# Designing a helical minibinder for a MarR family regulator

The target, a MarR family transcriptional regulator from a Saprospiraceae bacterium: MPGSSSQVSIEKKHEISGFTLEKTVKLMKLTFSRILLMHQDVDVTVDQWVVMHILCKHQQLSQQELGELTFKDAPTITRIIDLLVQKGLVIRSTDEKDRRRFMIKLTTEGIEKYRFIEPIVQEFRAEAYAGISVDELLMLQNTLNKIFVNLSKQN

The 93-residue starting binder: EEEEEEEEEEEEEEEEDEKEFRREFRKKLAKGFSKLFYLLELEEKYEEGGEDDEEIMDLFDFVSDELDEVEDEMEDLQERYQRKRARRRRRAQ

The site follows a target helix whose hydrophobic Phe19, Leu27, Leu30 and Leu37 alternate with basic Lys23, Lys26, Lys29 and Arg34. It continues into a polar patch around Asp43, Thr45, Gln48, Arg79 and Lys87. The binder lays two helices across this surface. All structures and effects here come from computation, not experiment.

## Along the target's lysine-rich helix

Variant 1 combines p.Glu18Val, p.Phe60Ile, p.Asp68Trp and p.Asp76Leu. Originally, Glu18 hydrogen-bonds to target Gln40, Phe60 rests against target Phe19 and Glu22, and the aspartates pair with target Lys26 and Arg79, respectively. Introduced into the starting design, these replacements produce a large predicted loss in binding. No reliable complex emerges, perhaps because hydrophobic side chains cannot stand in for the salt bridges.

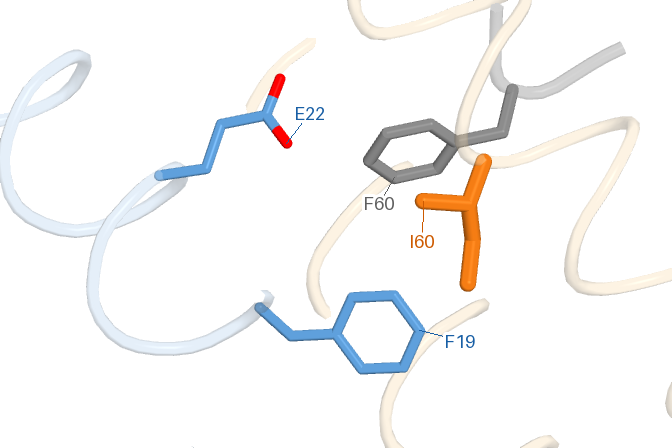
Binder p.Phe60Ile beside target Phe19 and Glu22, with the old side chain gray, the new one orange and target residues blue. Throughout, dashed lines are the polar contacts of just the one model drawn; the text follows the consensus of the predictions, so the two can differ.

Variant 2 carries p.Arg22Ser and p.Met74Gln. Arg22 hydrogen-bonds to the backbone of target Leu37, while Met74 grazes target Leu30 and Ser33. This variant is predicted to lose much of its affinity. Its placement is uncertain, and the modest original contacts do not explain so large a drop.

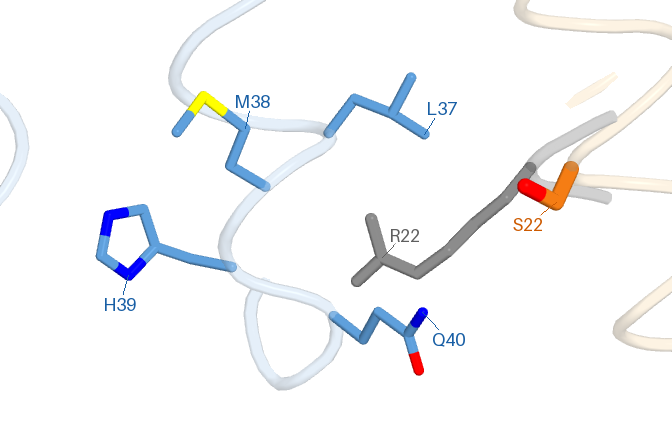
Binder p.Arg22Ser near target Leu37 and Gln40.

Variant 3 has p.Met57Phe and p.Glu71Lys. Met57 brushes target Phe19, and Glu71 forms a salt bridge with target Lys29. The binder's modelled hold is far weaker, with no dependable binding geometry. Facing one lysine with another is a plausible cause, though the bulkier phenylalanine may contribute.

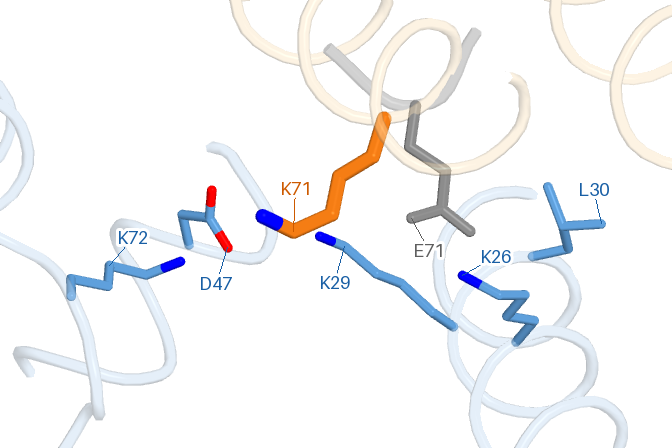
Binder p.Glu71Lys near target Lys26 and Lys29, with the variant laid onto the earlier design's pose.

## The polar patch and the helix beside it

Variant 4 introduces p.Ser64Gly and p.Gln78Glu. Ser64 hydrogen-bonds to target Glu22 and Lys26, and Gln78 lies against target Thr45. With both replacements, predicted binding improves, making this the best design so far. Glu78 keeps the Thr45 contact and takes over from binder Glu79 a hydrogen bond to target Gln48 and a salt bridge to target Lys87. Binder Gln82 gains hydrogen bonds to target Asp43 and Gln86. This network may outweigh both Glu78's proximity to acidic Asp43 and the bonds that Gly64 gives up.

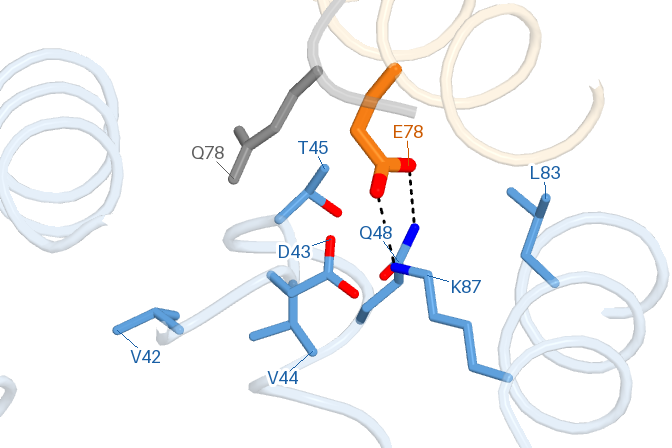
Binder p.Gln78Glu among target Asp43, Thr45, Gln48 and Lys87.

Variant 5 adds p.Phe33Met and p.Asp68Tyr. Phe33 covers target Leu27, Leu30 and Arg34, and Asp68 pairs with target Lys26. Introduced into the best design so far, they produce a large computed loss in binding, and the complex becomes ill-defined. Flexible methionine may cover the leucines less well than a ring, and tyrosine, like tryptophan earlier, cannot balance the lysine's charge.

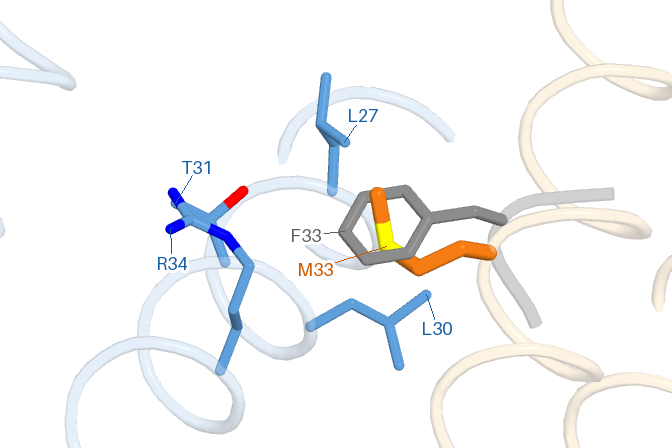
Binder p.Phe33Met beside target Leu27, Leu30 and Arg34.

Variant 6 pairs p.Glu43Val with p.Glu75Asp. Binder Glu43 contacts target Phe19 and forms a salt bridge with target Lys23. Glu75 hydrogen-bonds to target Thr45, close to acidic target Asp47. The variant loses considerable predicted affinity and finds no convincing position. Valine removes a charge partner for Lys23, and the shorter aspartate may fall short of Thr45.

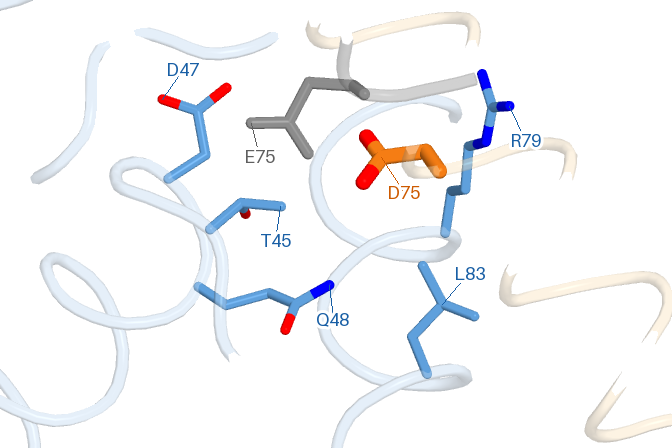
Binder p.Glu75Asp near target Thr45 and Asp47.

## The margins and the Leu37 region

Variant 7 makes p.Leu39Ala and p.Arg83Asn, at residues that only skim target Lys26 and Gln86, respectively. The binder's predicted hold is weaker. Asn83 gains a hydrogen bond to Gln86, but Ala39 has no consistent partner, and packing is lost between binder Glu43 and target Lys23 and between binder Tyr46 and target Phe19. Leu39 may help seat this stretch of helix.

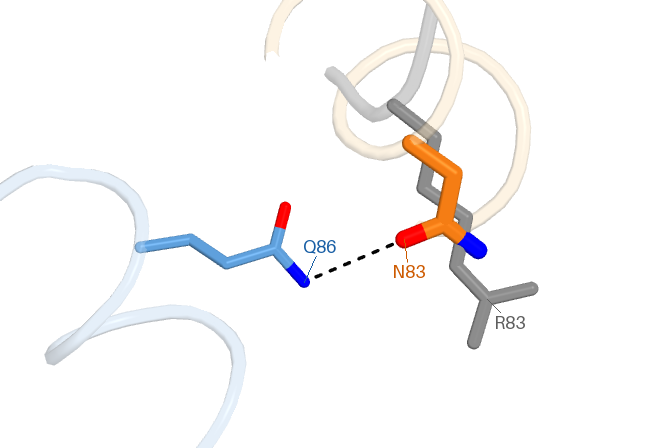
Binder p.Arg83Asn beside target Gln86.

Variant 8 tries p.Arg22Gln and p.Arg85Glu. Arg22 lies along target Leu37 and Gln40, hydrogen-bonding to the former's backbone, and Arg85 pairs with target Asp43. When these are introduced, computed binding declines sharply, leaving no trustworthy arrangement. Turning attraction to Asp43 into repulsion is a likely contributor.

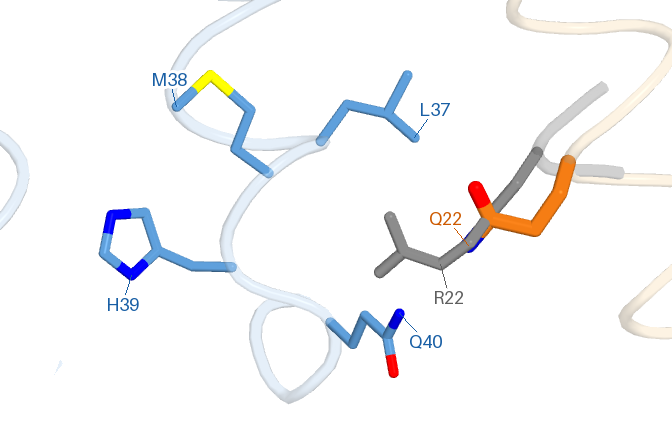
Binder p.Arg22Gln near target Leu37 and Gln40.

Variant 9 contains p.Phe21Asn and p.Leu29Ile. Phe21 has no persistent target contact at this stage, while Leu29 sits against target Ser33 and Arg34. Together they produce a large predicted loss in binding. Ile29 keeps those neighbours and adds target Leu37, but binder Tyr46 leaves target Phe19 and binder Gln82 loses its hydrogen bonds to target Asp43 and Gln86. The local contacts do not explain this. Asparagine and isoleucine may simply support the helix less well.

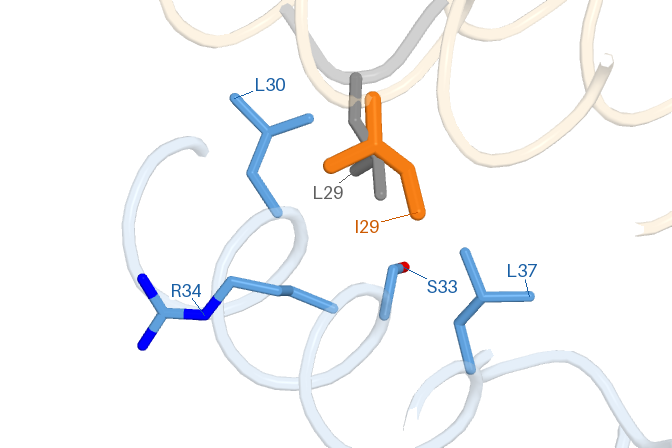
Binder p.Leu29Ile beside target Ser33, Arg34 and Leu37.

Variant 10 combines p.Leu29Ile, p.Leu67Trp, p.Gln82Met and p.Ala86Glu. Leu29 again starts against target Ser33 and Arg34, and Leu67 against target Lys26 and Leu30. Gln82 bonds to target Asp43 and Gln86 and touches target Lys87, while Ala86 meets target Gln86. The variant's predicted affinity falls steeply, and its docking is unresolved. Tryptophan may crowd the interface, and methionine cannot make glutamine's side-chain hydrogen bond.

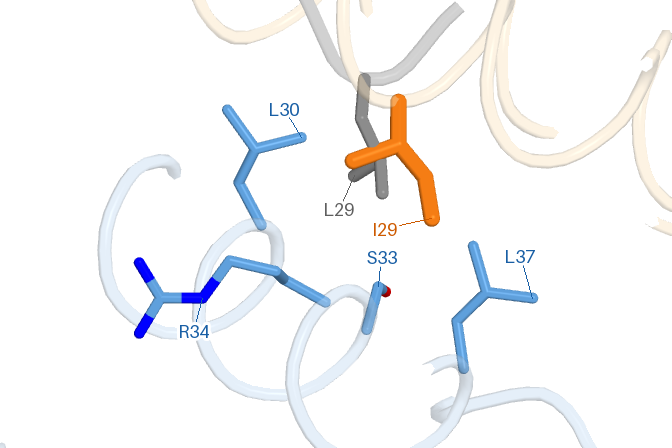
Binder p.Leu29Ile with target Leu30, Ser33, Arg34 and Leu37.

## Around Lys23 and the leucine patch

Variant 11 brings p.Leu40Asp and p.Arg88Ile. Leu40 leans on target Lys23, and Arg88 has no regular target partner. The binder's modelled hold is stronger, so both replacements are carried forward. Asp40 forms a salt bridge with Lys23, and binder Met74 settles against target Leu30. Since Ile88 also stays clear of the target, the new charge pair is the likelier explanation, although it is not tested alone.

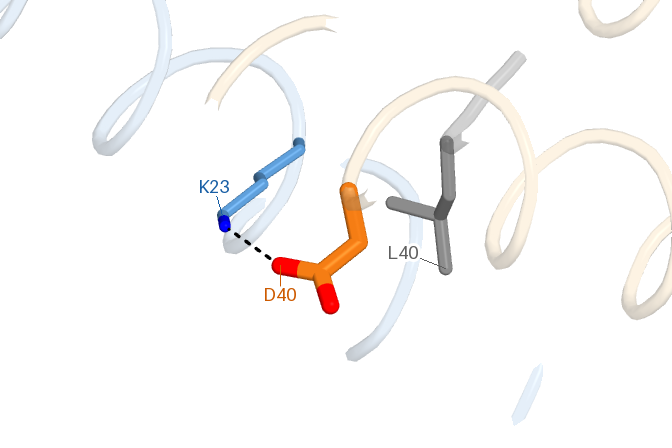
Binder p.Leu40Asp beside target Lys23.

Variant 12 comprises p.Glu18Arg, p.Arg22Asp, p.Leu36Val and p.Met57Ala. Glu18 now lacks a stable contact, and Arg22 hydrogen-bonds to target Leu37 and Gln40. Leu36 touches target Lys23, Lys26, Leu27 and Leu30, and Met57 touches target Glu15 and Phe19. With these introduced, predicted binding improves, and this becomes the best design so far.

Val36 keeps all those neighbours except Lys23, which binder Leu39 picks up, and binder Arg26 moves against target Leu37. Arg18, Asp22 and Ala57 make only glancing contacts. The gain may reflect a better overall fit, with no single replacement identifiable as the cause. Arg22 is evidently dispensable here, which cautions against blaming its loss for variants 2 and 8.

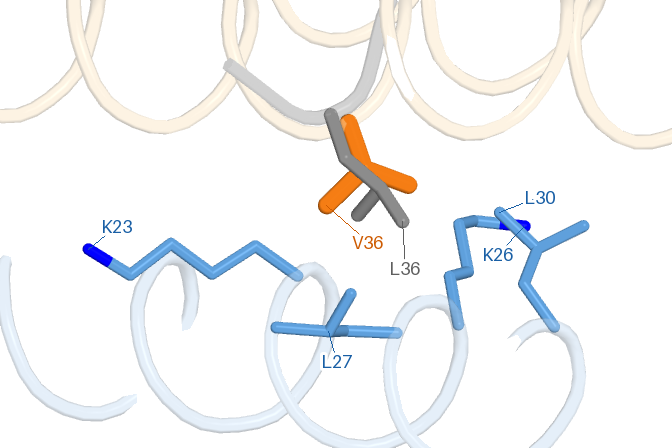
Binder p.Leu36Val with target Lys23, Lys26, Leu27 and Leu30.

## The two ends of the interface

Variant 13 makes p.Arg18Lys, p.Val36Leu, p.Glu78Gln and p.Arg83Tyr. The arginines lightly touch target Gln40 and Gln86, respectively. Val36 meets target Lys26, Leu27 and Leu30, and Glu78 bonds to target Gln48 and Lys87. Introduced into the best design so far, the set produces a large computed loss in binding. Lys18 settles against Gln40, Leu36 keeps valine's neighbours, and Tyr83 drifts clear. Gln78 hydrogen-bonds to the backbone of target Val44 but gives up Gln48 and Lys87, which suggests that the charge at binder position 78 matters.

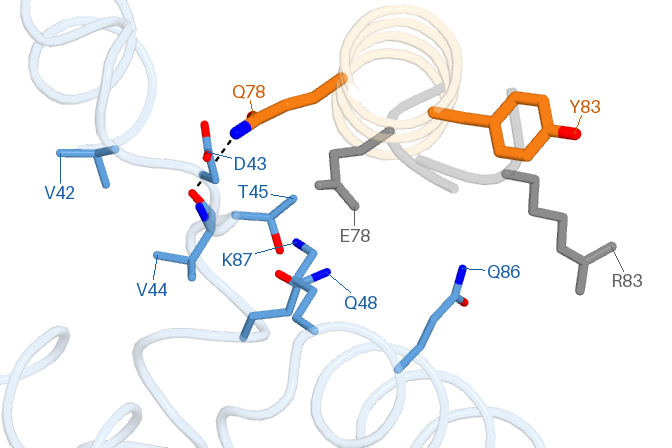
Binder p.Glu78Gln and p.Arg83Tyr near target Val44, Gln48, Gln86 and Lys87.

Variant 14 carries p.Glu47Ile, p.Gly49Ala, p.Phe60Trp and p.Arg85Gln. Glu47 contacts target Ile16, the loop residue Gly49 grazes target Lys12, Phe60 meets target Phe19 and Glu22, and Arg85 pairs with target Asp43. This variant loses predicted affinity. Trp60 adds a contact with target Lys23 and a hydrogen bond to Glu22, but Ile47 leaves Ile16, and neither Ala49 nor Gln85 holds a partner. Losses at both ends probably outweigh whatever the larger ring offers.

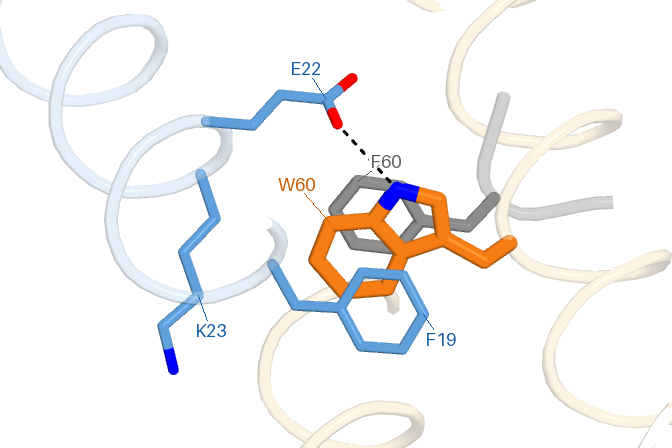
Binder p.Phe60Trp beside target Phe19, Glu22 and Lys23.

Variant 15 has p.Leu29Lys, p.Phe60Tyr, p.Glu78Gln and p.Gln82His. Leu29 rests against target Arg34 and Phe60 against target Phe19 and Glu22, while Glu78 and Gln82 bond into the target's polar patch. The binder's predicted hold is far weaker, and no credible complex forms. Lys29 would put a positive charge beside Arg34, and the Glu78 salt bridge to target Lys87 is again removed. Either could contribute.

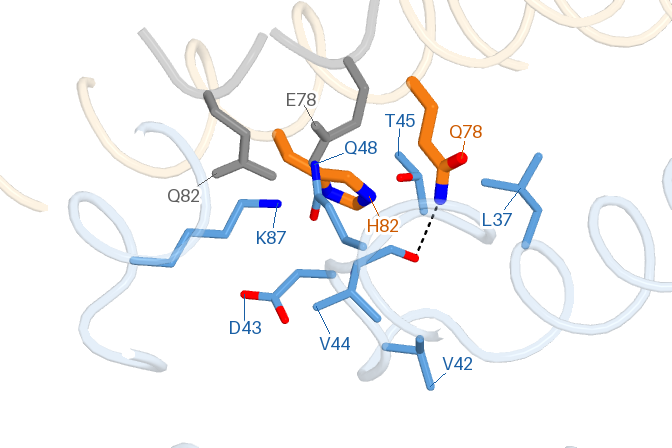
Binder p.Glu78Gln and p.Gln82His near target Asp43, Gln48 and Lys87.

Variant 16 pairs p.Glu43Gln with p.Glu47Ile. Glu43 touches target Phe19, hydrogen-bonds to target Thr20 and forms a salt bridge with target Lys23, while Glu47 contacts target Ile16. When these are introduced, modelled binding declines steeply, with no secure placement. Glutamine preserves glutamate's size but, like valine earlier, lacks its charge, so the Lys23 pairing may be important. Ile47, also present in variant 14, could share responsibility.

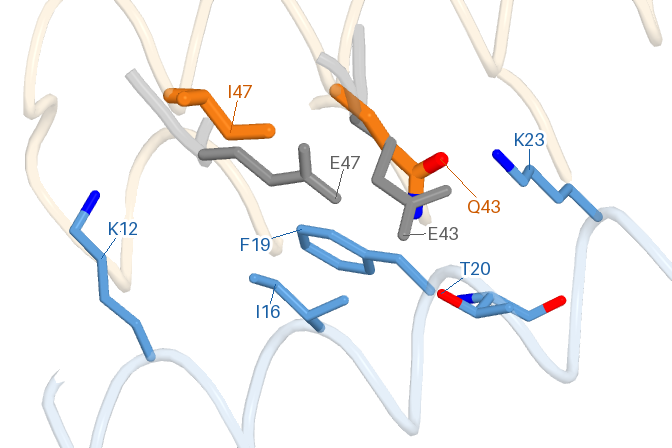
Binder p.Glu43Gln and p.Glu47Ile near target Ile16, Thr20 and Lys23, with the variant laid onto the earlier design's pose.

## The interface as a whole

The best design overall is variant 12, which has a confidently modelled interface and is predicted to bind far better than the start. It carries p.Glu18Arg, p.Arg22Asp, p.Leu36Val, p.Leu40Asp, p.Met57Ala, p.Ser64Gly, p.Gln78Glu and p.Arg88Ile.

Its sequence: EEEEEEEEEEEEEEEEDRKEFDREFRKKLAKGFSKVFYLDELEEKYEEGGEDDEEIADLFDFVGDELDEVEDEMEDLEERYQRKRARIRRRAQ

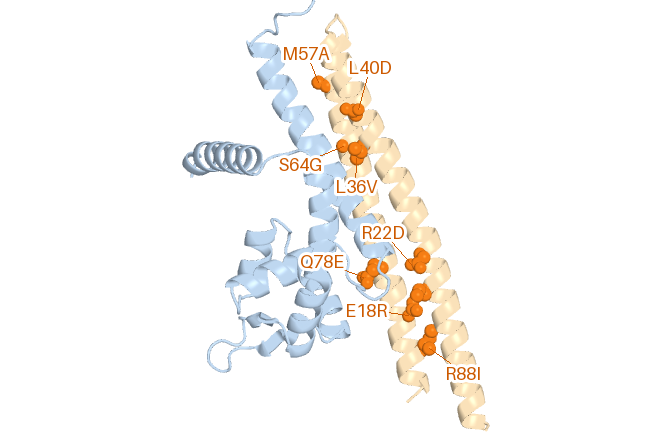
The whole final complex, target pale blue and binder pale orange, with side chains that differ from the start as orange spheres.

Because replacements always come in groups, individual preferences remain inferences. The predictions favor a hydrophobic strip bordered by acidic side chains. Binder Phe33 and Val36 cover target Leu27 and Leu30, Phe25 covers target Leu37, and the rings of Tyr46 and Phe60 meet target Phe19. Binder Asp40 and Glu43 pair with target Lys23, Asp68 with Lys26, and Glu71 with Lys29.

At the polar patch, the predictions favor binder Glu78 for target Gln48 and Lys87, Asp76 and Glu79 for target Arg79, and the hydrogen-bonding Gln82 and positive Arg85 for target Asp43. They argue against neutralizing or reversing these charges, putting lysine opposite the target's basic residues, or placing bulky aromatics at binder positions 67 and 68. An added contact alone is not enough, since several variants gain one while predicted binding falls.